The target is xanthine phosphoribosyltransferase.

Target sequence: MDDKKFYVSYNSVHKLVKKLSFELLESGYDPDVIVAIGSGGFIPARIMKTFINRPIFAVGISYYGIDKKHKDHPTKIQWIDEVQSQLVGKKVLLIDEVDDTRATLAYCVGELLKFNPEEIAVLVLHNKLKEKDVEFPSEIKRYFAGMELADLWIKYPWDAEEIEDHTQKEAQMLQALAKEGKELY

Starting binder sequence: MTLEEAKRELDALPAGMTPAEAIEALQELYLKVSRIPDSNSPEPRKFARKLAALIAENRERLEREAAQ

Every structure and outcome here reflects how a prediction model sees the interface, and none comes from a laboratory measurement.

Q: If I swap the binder's serine 39 to threonine, does predicted binding go down?

A: Yes, it drops relative to the parent sequence, meaning the best design so far. Ser39, in a binder loop, hydrogen bonds to the target's Asn53, whereas Thr39 makes no steady contact. The binder's Tyr30 and Asn40 also lose their hydrogen bonds to target Arg54, and Asn40 loses another to the Asn53 backbone. A new bond from binder Arg49 to the target's Asp30 backbone does not compensate. Threonine keeps the hydroxyl, but its extra methyl group may unsettle the loop.

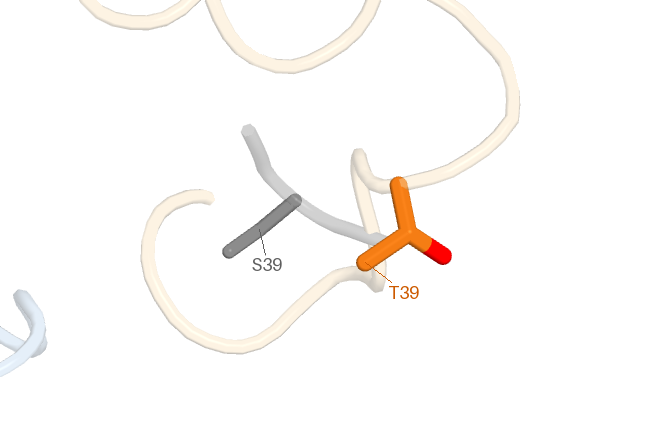
Serine 39 to threonine, with the old binder laid onto the new pose, the old side chain gray and the new orange; target residues, blue in these close-ups, are too distant to appear. Dashes in these pictures mark polar contacts in a single prediction; the text goes by what most predictions agree on, which may be fewer bonds.

Q: Relative to the parent sequence, is a variant with leucine 31 to alanine and serine 34 to aspartate predicted to bind more tightly or more loosely?

A: Much more loosely, and the model cannot place it with confidence. In the parent's second helix, Leu31 rests against target Phe51, and the Ser34 backbone hydrogen bonds to target Asn53. Alanine gives up hydrophobic bulk, while aspartate may bring a charge too near backbone carbonyls. Either swap could be responsible.

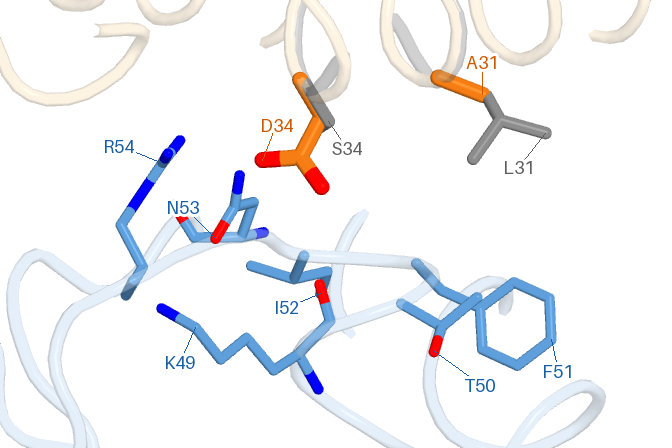
Leucine 31 to alanine and serine 34 to aspartate, laid onto the parent's pose beside target Lys49 through Arg54.

Q: Predict the effect of arginine 45 to tyrosine and alanine 52 to lysine on complex formation.

A: Complex formation is predicted to be strongly disfavoured, with no reliable pose. Both positions lie in the binder's third helix. Arg45 forms salt bridges with target Asp30 and Asp32, hydrogen bonds to the backbone of Asp30 and Pro31, and lies against Arg54 despite their like charges. Tyrosine cannot supply those salt bridges, and lysine may crowd the spot where Ala52 meets target Asp30. Their separate effects are unknown.

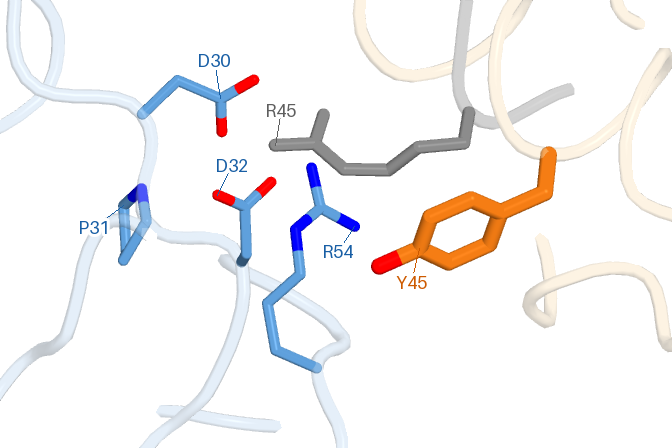
Arginine 45 to tyrosine, laid onto the parent's pose near target Asp30, Pro31, Asp32 and Arg54.

Q: Should I expect asparagine 40 to lysine to boost binding?

A: No, expect a decline, with no dependable pose for the variant. In the parent, this loop asparagine hydrogen bonds to target Arg54 and the Asn53 backbone. A lysine side chain cannot accept a hydrogen bond from arginine and would tend to repel it, which may explain the result.

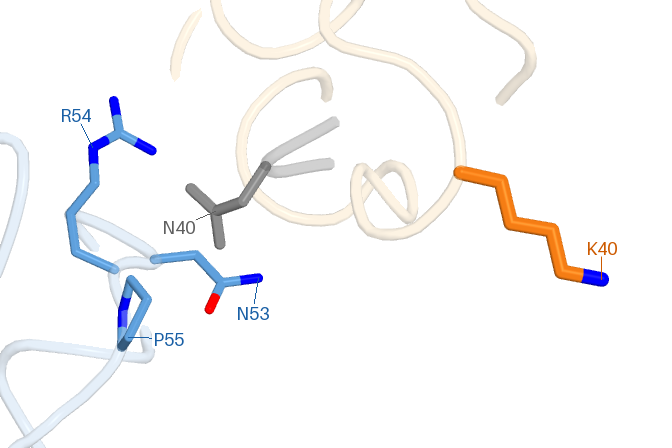
Asparagine 40 to lysine, laid onto the parent's pose near target Asn53, Arg54 and Pro55.

Q: If I introduce glutamine 27 to glutamate and serine 34 to asparagine, does predicted binding go down?

A: No, it rises greatly, and this variant becomes the parent sequence. Glu27, in the second helix, still leans on target Phe22 but exchanges a hydrogen bond with target Glu26 for a nearby like charge. Position 34 trades its backbone bond to target Asn53 for a hydrogen bond to the Thr50 backbone.

The binder's Tyr30 leaves target Asp30 and Ile52, settles against Phe22 and bonds to the Phe51 backbone, while binder Leu31 also reaches Phe22. This rearrangement may outweigh the charge repulsion, though neither swap can be credited alone.

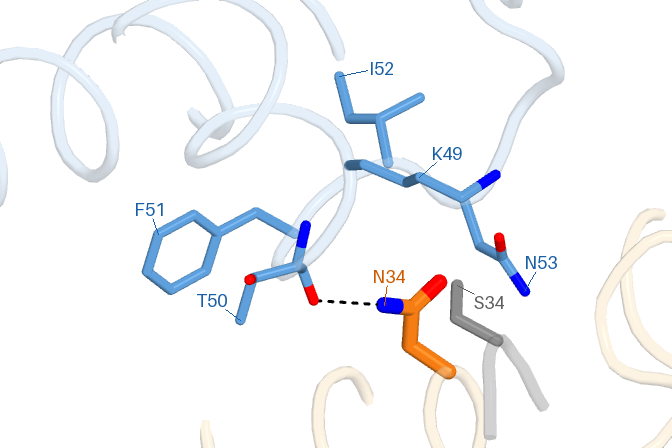
Serine 34 to asparagine, beside target Lys49 through Asn53.

Q: Is a variant with glutamate 27 to glutamine and asparagine 40 to leucine predicted to be a tighter or a looser binder than the parent?

A: Far looser, and its placement is uncertain. Glutamine removes the like charge beside target Glu26, which looks helpful on paper. Leucine, however, has no polar group to preserve Asn40's hydrogen bond to target Arg54. This variant cannot tell the two effects apart.

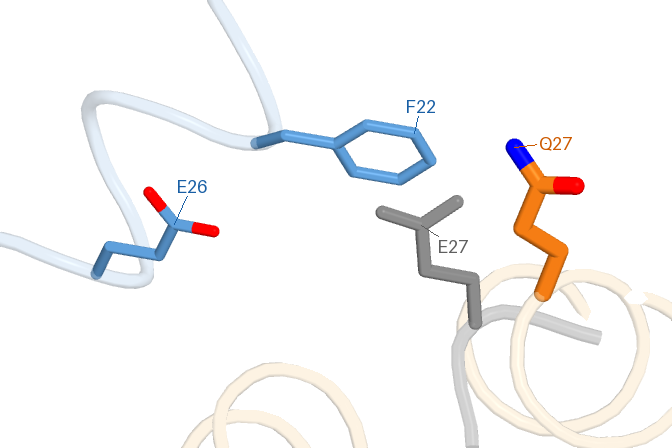
Glutamate 27 to glutamine, near target Phe22 and Glu26.

Q: Predict how asparagine 40 to leucine and lysine 46 to alanine affect complex formation.

A: It is predicted to be heavily disfavoured. Leu40 nestles against target Arg54 and Pro55 instead of hydrogen bonding to Arg54, and binder Asn34 gains a bond to the target's Phe51 backbone. Position 46, in the third helix, has no steady target contact before or after. Nonpolar packing seems a poor substitute for the polar link, although an indirect effect of Ala46 remains possible.

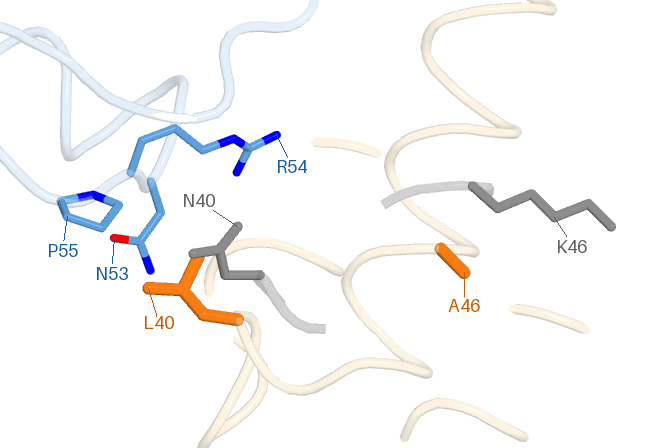
Asparagine 40 to leucine and lysine 46 to alanine, with target Asn53, Arg54 and Pro55.

Q: Should I expect asparagine 40 to leucine, on its own, to boost binding?

A: No, expect a steep decline. Leu40 loses the bond to target Arg54 and finds no steady partner. Binder Tyr30 picks up Arg54 but abandons Phe22 and the Phe51 backbone, and binder Arg49 stops packing against target Asp30. New bonds from binder Asn34 to target Phe51 and Asn53 do not rescue it. This swap is therefore enough for a large predicted loss, and could account for both earlier leucine 40 results.

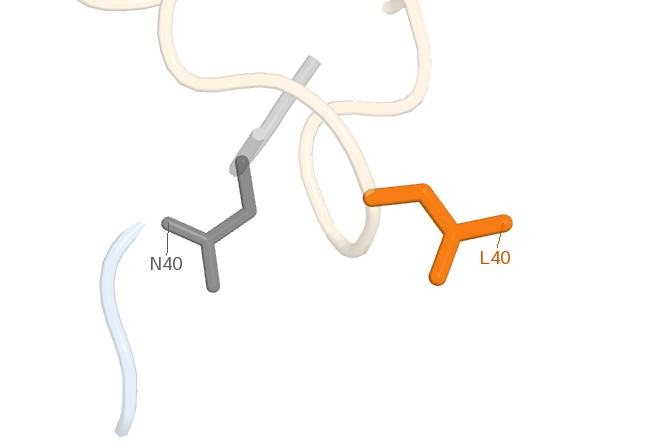
Asparagine 40 to leucine, with the old binder laid onto the new pose and no target residue near enough to draw.

Q: If I introduce glutamate 27 to glutamine and leucine 54 to lysine, does predicted binding go down?

A: Yes, it drops sharply. Gln27 keeps target Phe22 and regains the hydrogen bond to Glu26. Yet binder Tyr30 returns to target Asp30, giving up Phe22 and the Phe51 backbone, and binder Asn34 shifts from target Thr50 to Phe51 and Asn53. Neither residue at binder position 54 steadily touches the target, but lysine might disturb the third helix's packing within the binder. Either swap could drive the shift.

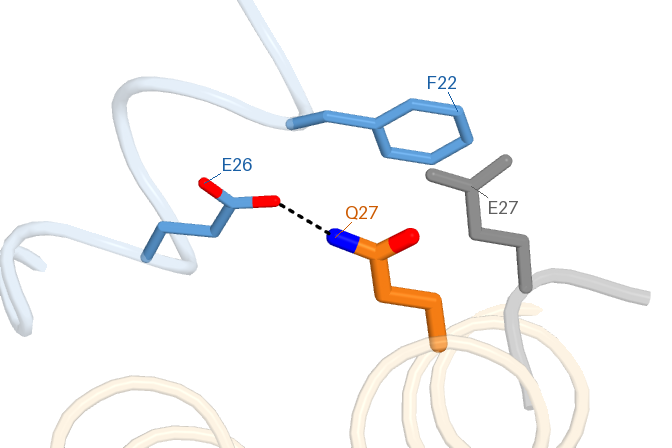
Glutamate 27 to glutamine, shown with target Phe22 and Glu26.

Q: Is the tyrosine 30 to histidine variant predicted to bind more tightly or more loosely than the parent?

A: Much more loosely. His30, in the second helix, retains the packing against target Phe22 and Leu25 but loses the hydrogen bond to the Phe51 backbone. Binder Asn34 gains contact with target Phe51 and Ile52, apparently too little to compensate. In this setting, the shorter ring may be poorly placed to reach the backbone.

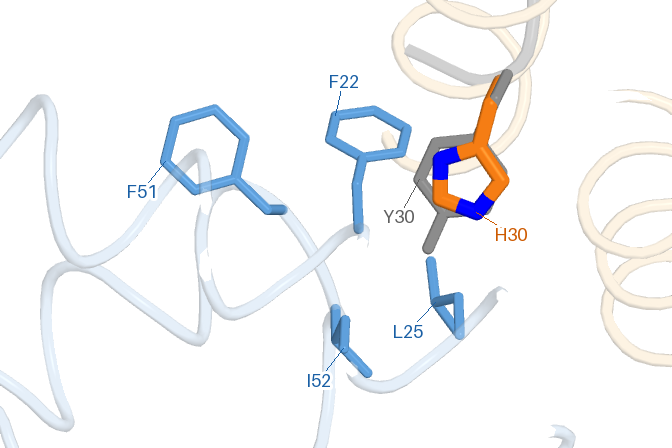
Tyrosine 30 to histidine, among target Phe22, Leu25, Phe51 and Ile52.

Q: Predict the effect of tyrosine 30 to histidine together with isoleucine 55 to methionine on complex formation.

A: It is predicted to be favoured, and both swaps enter the parent sequence. Here His30 keeps the bond to the target's Phe51 backbone as well as the packing on Phe22 and Leu25. Met55, in the third helix, touches target Phe22 and Glu26 just as isoleucine does. Binder Asn34 adds a bond to the target's Lys49 backbone and contacts with Phe51 and Ile52.

Methionine is the only difference from the previous variant, and its flexibility may let the histidine seat properly. Whether it would help alongside tyrosine is untested.

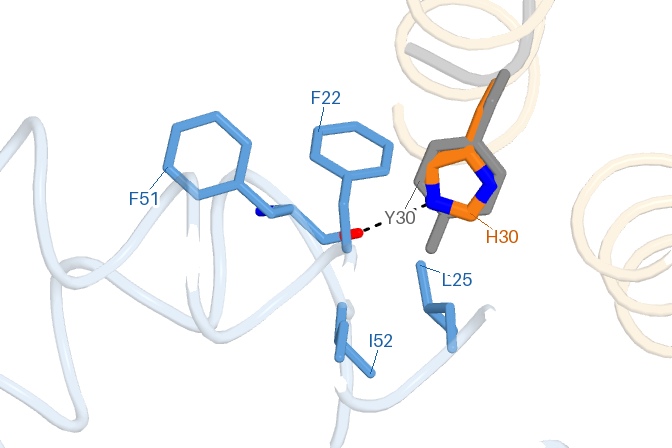
Tyrosine 30 to histidine in the variant that also carries Met55, among target Phe22, Leu25, Phe51 and Ile52.

Q: Should I expect alanine 48 to methionine to boost binding?

A: Yes, a boost is predicted, and Met48 joins the parent sequence. Neither side chain at this third-helix position makes steady contact with the target, and binder His30 even loses its packing on target Leu25. The contacts do not explain the gain.

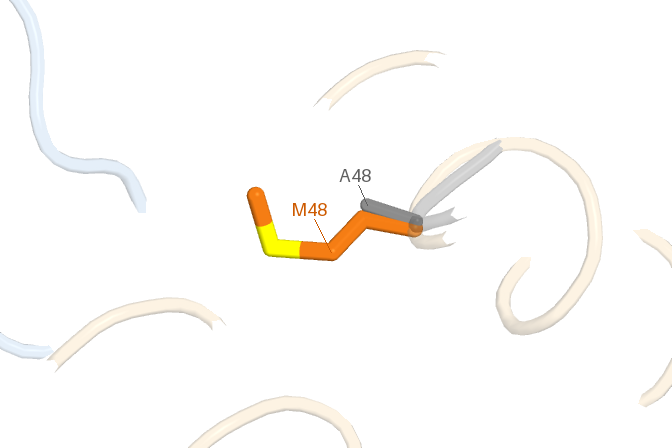
Alanine 48 to methionine, with no target residue close enough to show.

Q: If I introduce glutamate 27 to valine and alanine 52 to histidine, does predicted binding go down?

A: Yes, it falls a long way. Val27 leaves target Phe22 and only grazes Leu25 and Glu26, while position 52 moves from target Leu25 to Asp30. Binder His30 regains Leu25, but both it and Met55 lose Phe22, and Asn34 stops packing on target Phe51. The binder seems to slip off the aromatic patch, whether through the shorter valine, the bulkier histidine or both.

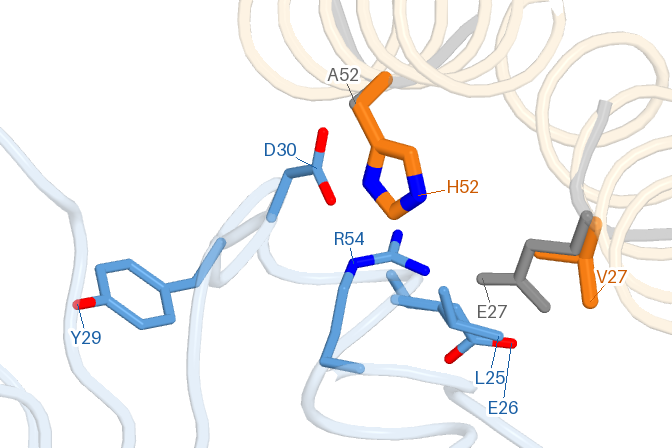
Glutamate 27 to valine and alanine 52 to histidine, with the old binder laid onto the new pose near target Leu25, Glu26, Tyr29, Asp30 and Arg54.

Q: Is a variant with arginine 45 to aspartate and alanine 56 to valine predicted to be a tighter or a looser binder than the parent?

A: Far looser, with no trustworthy pose. Aspartate puts a negative charge where Arg45 pairs with target Asp30 and Asp32, so repulsion is a plausible cause. Valine also adds branching in the third helix, where Ala56 sits against target Glu26, and may share the blame.

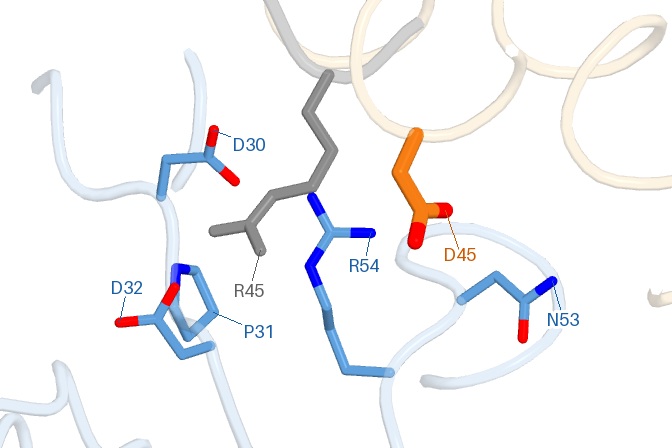
Arginine 45 to aspartate, laid onto the parent's pose near target Asp30, Pro31, Asp32, Asn53 and Arg54.

Q: Predict the effect of arginine 59 to tryptophan on complex formation.

A: It is predicted to be disfavoured. Arg59, in the third helix, forms a salt bridge with target Glu26. Trp59 offers only a neutral hydrogen bond to it, and binder Ala56 loses its contact with the same glutamate. Charge pairing appears to suit this site better than aromatic bulk.

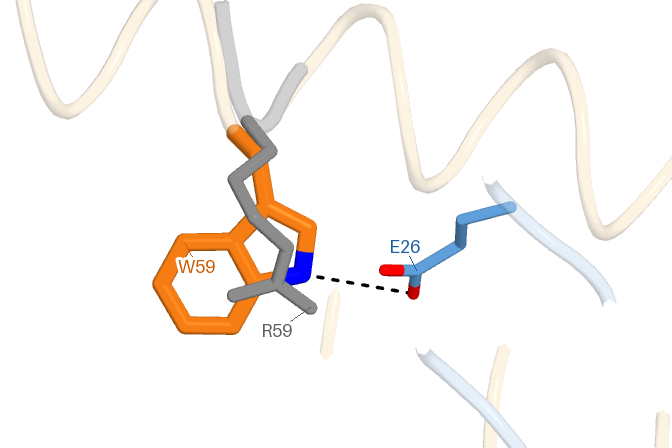
Arginine 59 to tryptophan, next to target Glu26.

Q: Which design is best overall?

A: The one carrying glutamine 27 to glutamate, tyrosine 30 to histidine, serine 34 to asparagine, alanine 48 to methionine and isoleucine 55 to methionine. It is predicted to bind far better than the starting design, with a confidently modelled interface.

Final binder sequence: MTLEEAKRELDALPAGMTPAEAIEALEELHLKVNRIPDSNSPEPRKFMRKLAALMAENRERLEREAAQ

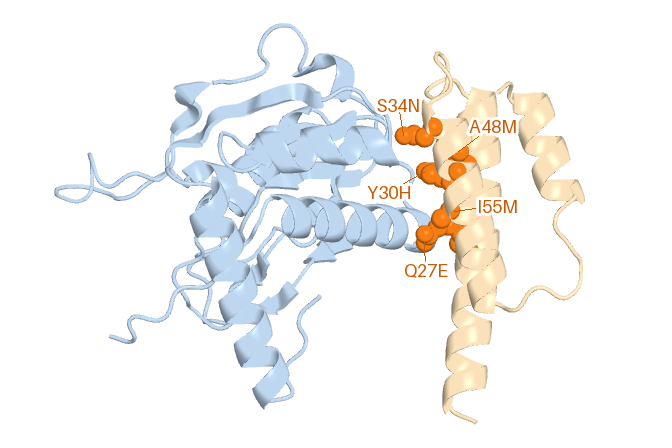
The whole final complex, with the target pale blue, the binder pale orange and the side chains that differ from the start as orange spheres.

Q: What does this target want from a binder?

A: The predictions favour covering target Phe22 and Phe51 with the binder's second helix: hydrophobic Leu31 touches both, while Glu27 and His30 rest on Phe22, joined by Met55 from the third helix. They also favour polar side chains along target Lys49 to Asn53, supplied by binder His30, Asn34 and Ser39. Positive charges suit the acidic sites, with binder Arg45 at target Asp30 and Asp32, Arg49 at Asp30, and Arg59 at Glu26. Small alanines at binder positions 52 and 56 fit against target Leu25 and Glu26, though larger residues there are tested only alongside other swaps. Met48 helps for reasons the contacts leave open.

The predictions argue against threonine at binder position 39, histidine at 30 without Met55, and removing the charge at 59 or, on paired swaps alone, at 45. They also disfavour leucine or lysine at 40, even though Asn40 has no steady target contact in the final model.